# Shaping a nanobody against ribosomal protein bS20

How does a binder grip helices where charged and polar side chains sit among exposed hydrocarbon? That is the problem posed by this site on bS20, a protein of the bacterial small ribosomal subunit. Every structure and outcome here comes from computation, and none has been checked by experiment.

Target: MAHHKSAIKRLKTNEKSRVRNHSAKSRCRTLEKNLRAAVQSGKKNEAETQLQVVQKALDQARSHGILKAETVSRKKGRLMKLVNQLTA

Starting nanobody: QVQLQESGGGLVQAGGSLRLSCAASERISDDYVMGWFRQGPGKEREFAAAITGIEDITYYADSVKGRFTISRDNDKNTVYLQMNSLKPDDTAVYYCAASRRILYFRRGLEGNIDYWGQGTQVTVSS

Modelled complex:
């Protein structure tokens, strides 16, 4: 009985972690899309604001082990360059 | 130094299409925005289209929007301008350009453009 309840609890915890990780990656992709849209529209202030939001989300995903540090570093570098081509 | 070479210009009837190419002598950094200016007879040179090196974000002058499409090859050495539904007013020398900022294209700040091609003539007859 305790063995069975413990196995059920582990399955629920693993599923919760899987959904959370998928949701965090999906949020990063959505925020990147919003940043690209701001750059496309030429809205300088919106692009700078969205860059900060994307950077924070990517850093959080890295710190939680959801995205690799190398992936986060590359994405941040490319997105910063994109915004600089618009604003700087 | 990077050299830009345009090709694909020529004579075309109104309503027709042309595809311009701009080849760079070497790979251009992702830091560069590439694009096209044009200068019609007796007119000042004006912005036509630009594409970013990162994410291929495109920009167009209102006068060509919907008719022109700018694109870039996978190696980032060549930029294309597909010109459809051409009008006599599109007659111009088309110049390929590269700069670090989108603003230099959109505001026509020609003095801040880092690299220019020599130009290719497009003539649209009625």
């Amino acid at each position: 009985m305790a063995h069975h309840k413990s196995a059920i609890k582990r399955l629920k915890t693993n599923e919760k972690s899987r959904v959370r990780n998928h949701s965090a990656k999906s949020r990063c992709r959505t925020l990147e899309k919003n940043l690209r849209a701001a750059v496309q529209s030429g809205k300088k202030n919106e692009a700078e604001t969205q860059l900060q939001v994307v950077q924070k989300a990517l850093d959080q995903a890295r710190s939680h082990g959801i995205l690799k540090a190398e992936t986060v570093s590359r994405k941040k570098g490319r997105l910063m360059k994109l915004v600089n081509q618009l604003t700087a | 130094q990077v050299q830009l070479q345009e090709s694909g210009g020529g004579l075309v009837q109104a309503g027709g299409s042309l595809r311009l190419s701009c080849a760079a002598s070497e790979r251009i950094s992702d830091d560069y925005v590439m694009g096209w200016f044009r200068q019609g007879p007796g007119k000042e040179r004006e912005f036509a289209a630009a594409i970013t090196g990162i994410e291929d974000i495109t920009y167009y002058a209102d006068s060509v929007k919907g008719r022109f499409t700018i694109s870039r090859d996978n190696d980032k050495n060549t930029v294309y301008l597909q010109m459809n539904s051409l009008k006599p007013d599109d007659t111009a020398v088309y110049y390929c350009a590269a700069s670090r900022r989108i603003l230099y294209f959109r505001r026509g700040l020609e003095g801040n453009i880092d690299y220019w091609g020599q130009g290719t003539q497009v003539t649209v007859s009625s």

Numbering is sequential along each chain, without an antibody numbering scheme. Each design is compared with the parent sequence, the best one so far.

## 1. Tyr32Phe

Does Tyr32Phe retain, exceed or fall short of the parent's binding?

Prediction: It roughly retains it. In CDR1, Tyr32 only grazes target Gln85. Removing its hydroxyl leaves no reliable pose, so the new contacts are uncertain. The parent sequence stays.

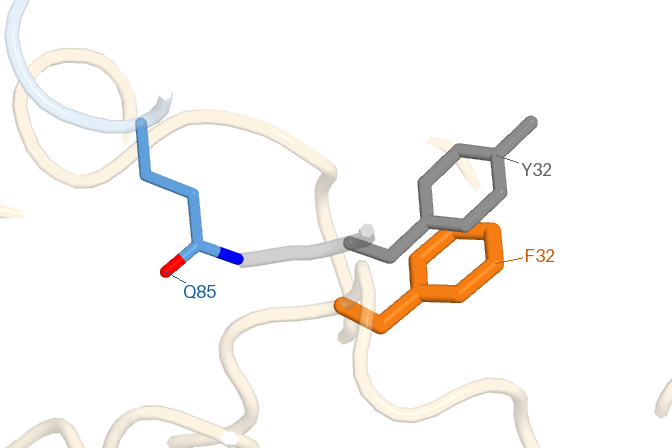
Tyr32Phe beside target Gln85, with the old side chain gray, the new one orange and target residues blue. The close-ups each come from a single predicted structure, whose polar contacts are dashed; only those that persist from model to model count as bonds in the text.

## 2. Ile102Leu

Does Ile102Leu help or hurt binding?

Prediction: It hurts. In CDR3, Ile102 rests against target Gln85 and Leu86 and forms a backbone-to-backbone hydrogen bond with Gln85. Leucine gives no trustworthy pose and is dropped. Isoleucine's branch near the backbone may help hold this arrangement.

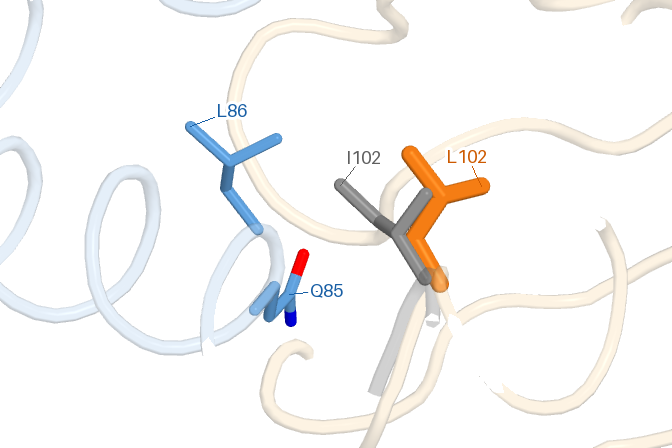
Ile102Leu with target Gln85 and Leu86.

## 3. Glu110Pro

Is the Glu110Pro design a stronger binder, a weaker one or unchanged?

Prediction: A much stronger binder. Neither residue at this CDR3 position makes a lasting target contact, although binder Glu55 gains packing against target Leu79. Proline restricts the backbone and may steady the loop, but the contacts alone do not explain so large a gain. This becomes the parent sequence.

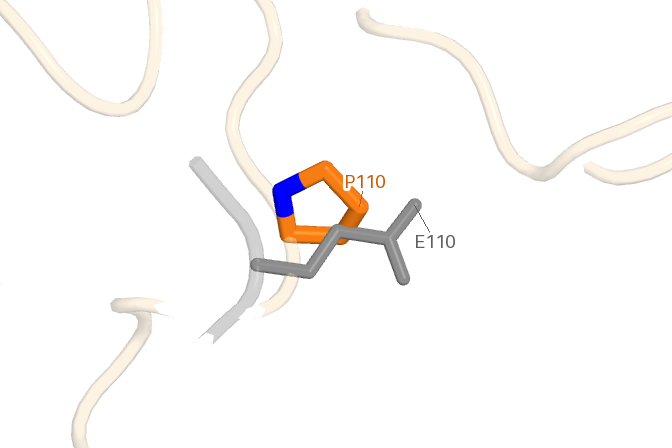
Glu110Pro, with the old binder laid onto the new pose and no target residue near enough to draw.

## 4. Ile54Leu

Is Ile54Leu any cause for concern?

Prediction: Yes, binding worsens. Both isomers at this CDR2 position lie against target Arg78, Lys81 and Leu82, but binder Asp30 loses its backbone hydrogen bond to target Gln85. The different branching may shift the neighboring loop. Isoleucine stays.

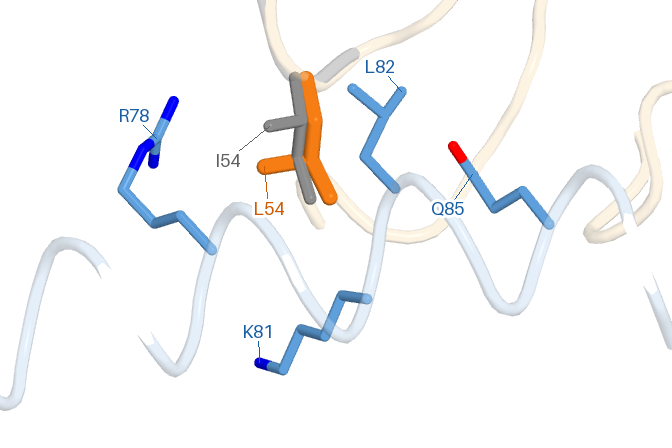
Ile54Leu with target Arg78, Lys81, Leu82 and Gln85.

## 5. Tyr59Trp

What affinity change is expected for Tyr59Trp?

Prediction: An increase. In CDR2, Tyr59 leans on target Gln40 and hydrogen-bonds to the backbone of Val39. Tryptophan keeps the packing and bonds to the Gln40 backbone instead. Its broader ring plausibly covers this patch better while still offering a hydrogen-bond donor. The substitution is carried forward.

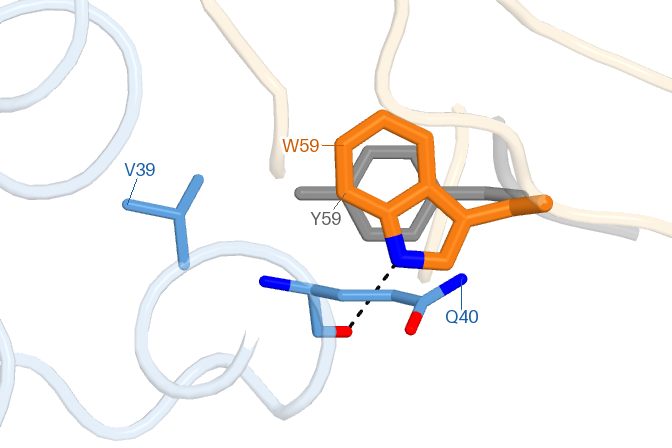
Tyr59Trp with target Val39 and Gln40.

## 6. Glu55Leu

What is the verdict on Glu55Leu?

Prediction: Favorable, with stronger binding. In CDR2, Glu55 forms a salt bridge with target Arg36 but lies near the similarly negative Glu32. Leucine keeps the packing against target Arg36, Leu79 and Leu82, and its backbone hydrogen-bonds to Arg36. Removing the repulsion and matching the nonpolar leucines apparently outweigh the lost salt bridge. This becomes the parent sequence.

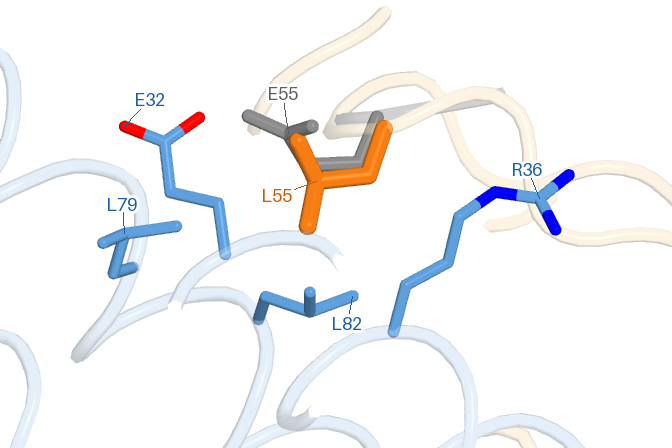
Glu55Leu with target Glu32, Arg36, Leu79 and Leu82.

## 7. Tyr32Phe

Does Tyr32Phe retain, exceed or fall short of the current parent's binding?

Prediction: It retains it, more or less. Both rings merely brush target Gln85, suggesting that the hydroxyl contributes little. Tyrosine stays.

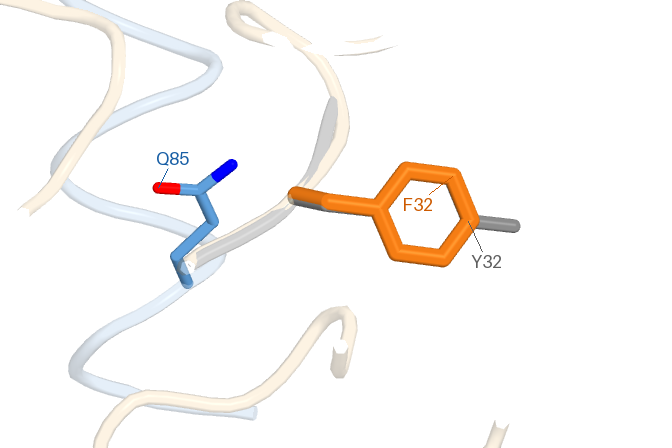
Tyr32Phe beside target Gln85.

## 8. Ile57Gln

Does Ile57Gln help or hurt binding?

Prediction: It hurts badly. In CDR2, Ile57 nestles among target Arg36, Val39, Gln40 and Leu82. With glutamine, no dependable pose emerges. A polar amide probably suits this largely hydrocarbon surface poorly, and the substitution is dropped.

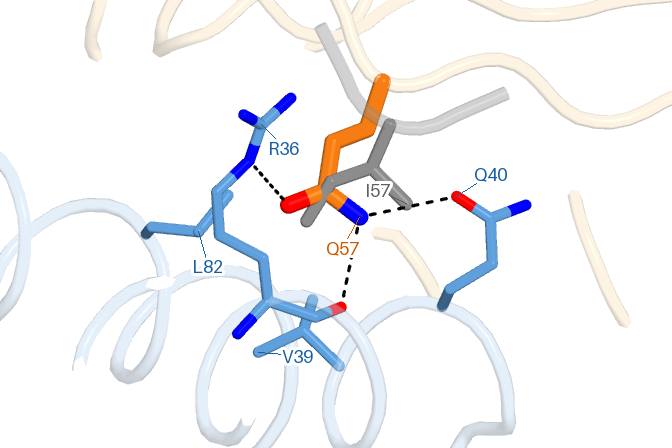
Ile57Gln with target Arg36, Val39, Gln40 and Leu82.

## 9. Ile57Trp

Is the Ile57Trp design stronger, weaker or unchanged as a binder?

Prediction: Far weaker. Isoleucine's close packing again gives way to an uncertain pose. Tryptophan is hydrophobic but bulky, so size and shape seem to matter here as well as polarity. Isoleucine stays.

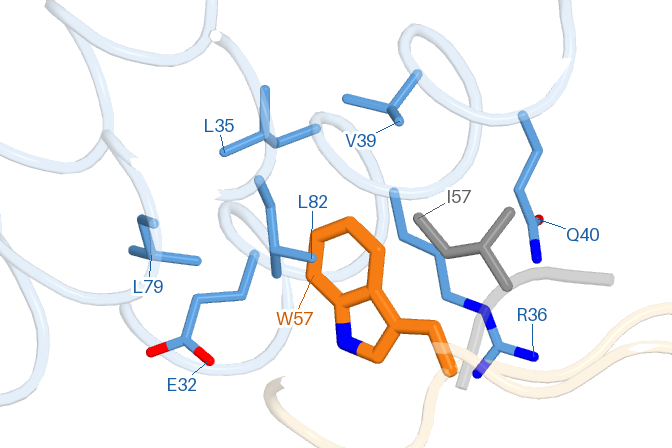
Ile57Trp with target Glu32, Leu35, Arg36, Val39, Gln40, Leu79 and Leu82.

## 10. Arg106His

Should Arg106His worry us?

Prediction: No, it leaves binding about the same. In CDR3, Arg106 just skims target Ser41 and Gly42, and histidine has no persistent contact. The position appears peripheral, and the parent sequence stays.

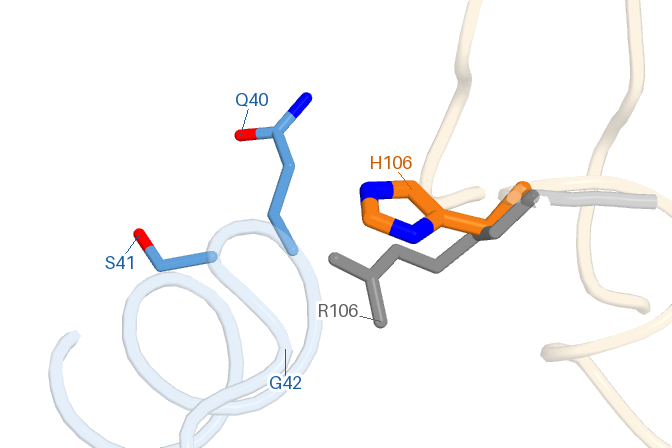
Arg106His with target Gln40, Ser41 and Gly42.

## 11. Ile54Leu

What affinity change is expected for Ile54Leu in the current parent?

Prediction: A large decrease. Ile54 touches target Arg78, Lys81 and Leu82, whereas leucine touches Arg78 and Leu79. Binder Leu55 also loses its contact with Leu79. Framework Arg72 no longer sits near the like-charged target Arg78, but that relief seems too small to offset the disturbed packing. The substitution is dropped.

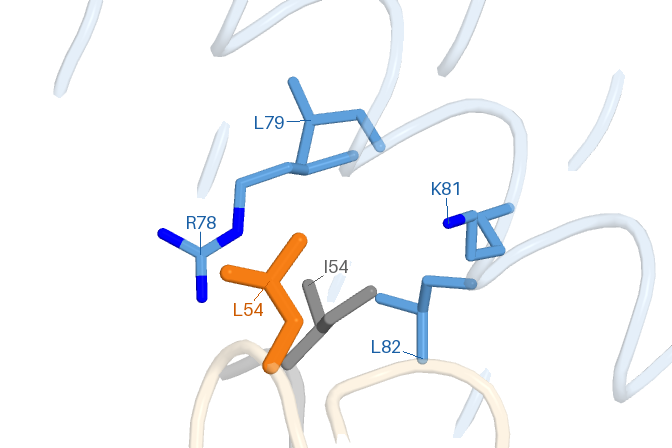
Ile54Leu with target Arg78, Leu79, Lys81 and Leu82.

## 12. Thr58Ile

What is the verdict on Thr58Ile?

Prediction: Indifferent, with no real change. This CDR2 position hydrogen-bonds to target Gln40 through its backbone, which either residue can supply. Threonine stays.

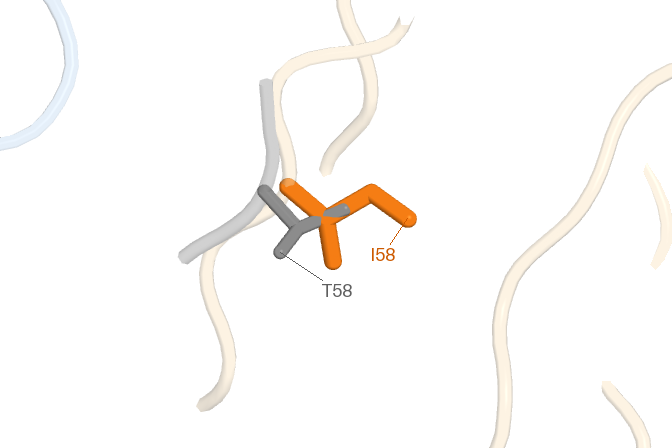
Thr58Ile, with no target residue near enough to draw.

## 13. Arg101Ile

Does Arg101Ile retain, exceed or fall short of the parent's binding?

Prediction: It roughly retains it. In CDR3, Arg101 lies against target Ala88 and hydrogen-bonds to its backbone. Isoleucine loses that bond but touches both Thr87 and Ala88. Binder Leu103 gains a backbone-to-backbone bond with target Leu86, and binder Arg72 is no longer close to target Arg78. The changes may cancel, and arginine stays.

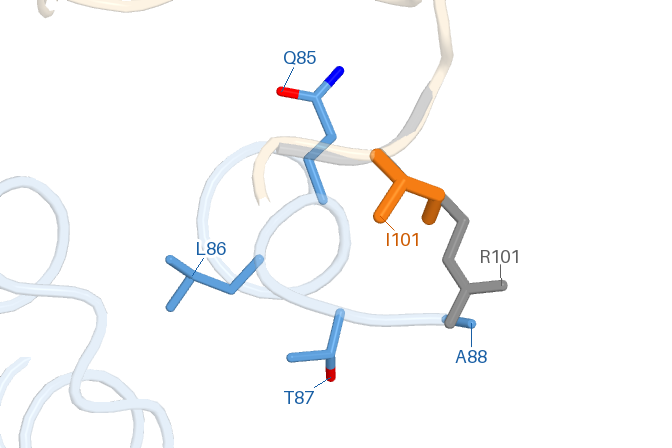
Arg101Ile with target Gln85, Leu86, Thr87 and Ala88.

## 14. Asp31Gln

Does Asp31Gln help or hurt binding?

Prediction: Neither. In CDR1, glutamine gives up aspartate's salt bridge with target Lys81 but keeps the backbone hydrogen bond to Gln85, while binder Val33 gains packing on Gln85. The salt bridge may be worth little, or the new contact may compensate. Aspartate stays.

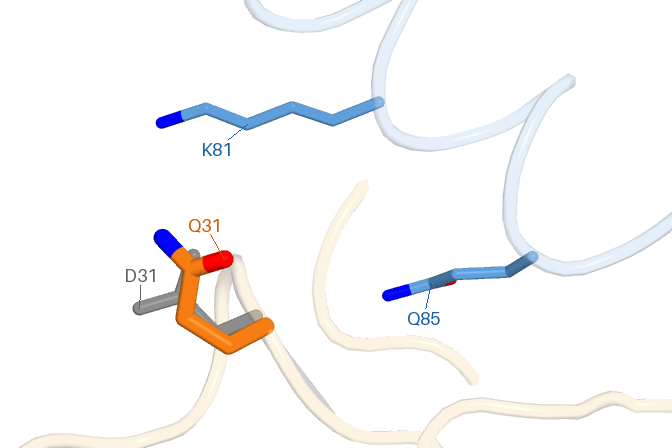
Asp31Gln with target Lys81 and Gln85.

## 15. Trp59Tyr

Does Trp59Tyr make a stronger binder, a weaker one or no difference?

Prediction: A weaker binder. In this parent, Trp59 covers both target Val39 and Gln40. Tyrosine packs only against Gln40 and moves the hydrogen bond from the Gln40 backbone to that of Val39. This supports the inference that the larger ring fits better, and tryptophan stays.

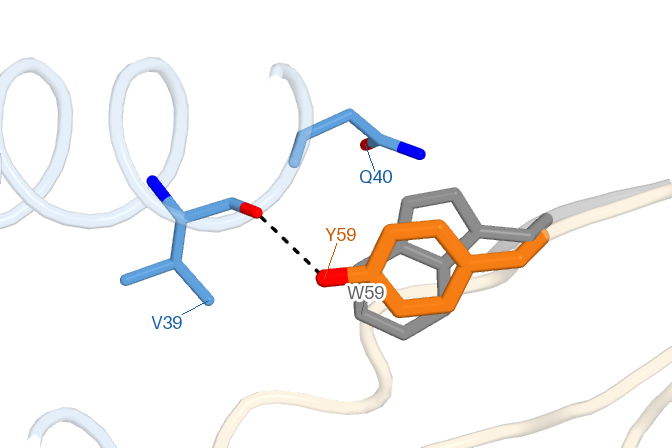
Trp59Tyr with target Val39 and Gln40.

## 16. Ile57Ser

Is there reason to worry about Ile57Ser?

Prediction: Yes, binding worsens sharply. Small, polar serine yields no credible pose and presumably cannot fill the space isoleucine occupies among target Arg36, Val39, Gln40 and Leu82. Isoleucine stays.

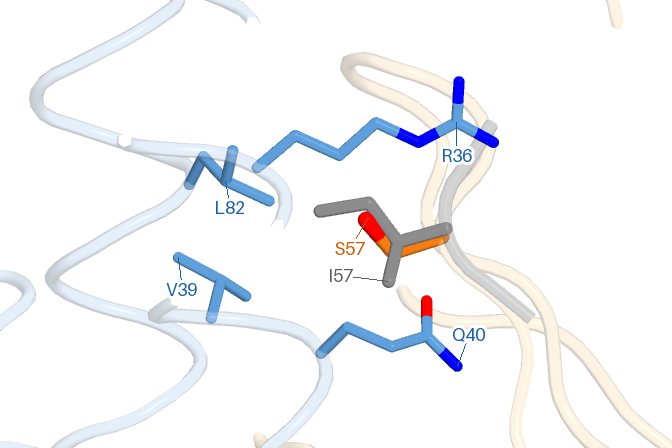
Ile57Ser with target Arg36, Val39, Gln40 and Leu82.

## What this target wants

The best design combines Glu110Pro, Tyr59Trp and Glu55Leu. It has a confidently modelled interface and is predicted to bind far better than the starting nanobody.

Final sequence: QVQLQESGGGLVQAGGSLRLSCAASERISDDYVMGWFRQGPGKEREFAAAITGILDITWYADSVKGRFTISRDNDKNTVYLQMNSLKPDDTAVYYCAASRRILYFRRGLPGNIDYWGQGTQVTVSS

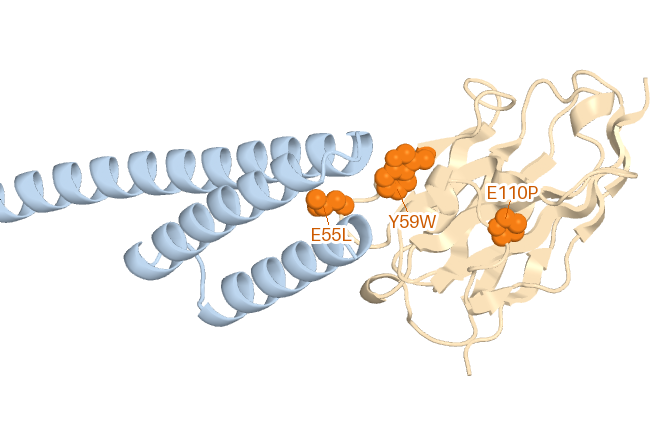
The final complex, with the target pale blue, the binder pale orange and side chains that differ from the start as orange spheres.

The predictions favor a closely fitted, nonpolar CDR2. Binder Ile54 lies against target Arg78, Lys81 and Leu82, Leu55 against Arg36, Leu79 and Leu82, and Ile57 against Arg36, Val39, Gln40 and Leu82. Binder Trp59 adds a broad ring and a hydrogen-bond donor at target Val39 and Gln40. In CDR3, they favor Ile102 against target Gln85 and Leu86, and proline at 110, which makes no steady contact itself.

Backbone hydrogen bonds to target Arg36, Gln40 and Gln85 surround this packing. Binder Asp30 and Asp31 pair with target Arg78 and Lys81, though the second pairing appears dispensable and Asp30 is never varied. Binder positions 31, 32, 58, 101 and 106 each tolerate the one alternative tried.

The predictions argue against leucine at binder positions 54 and 102, polar or oversized side chains at 57, and a negative charge at 55 near target Glu32.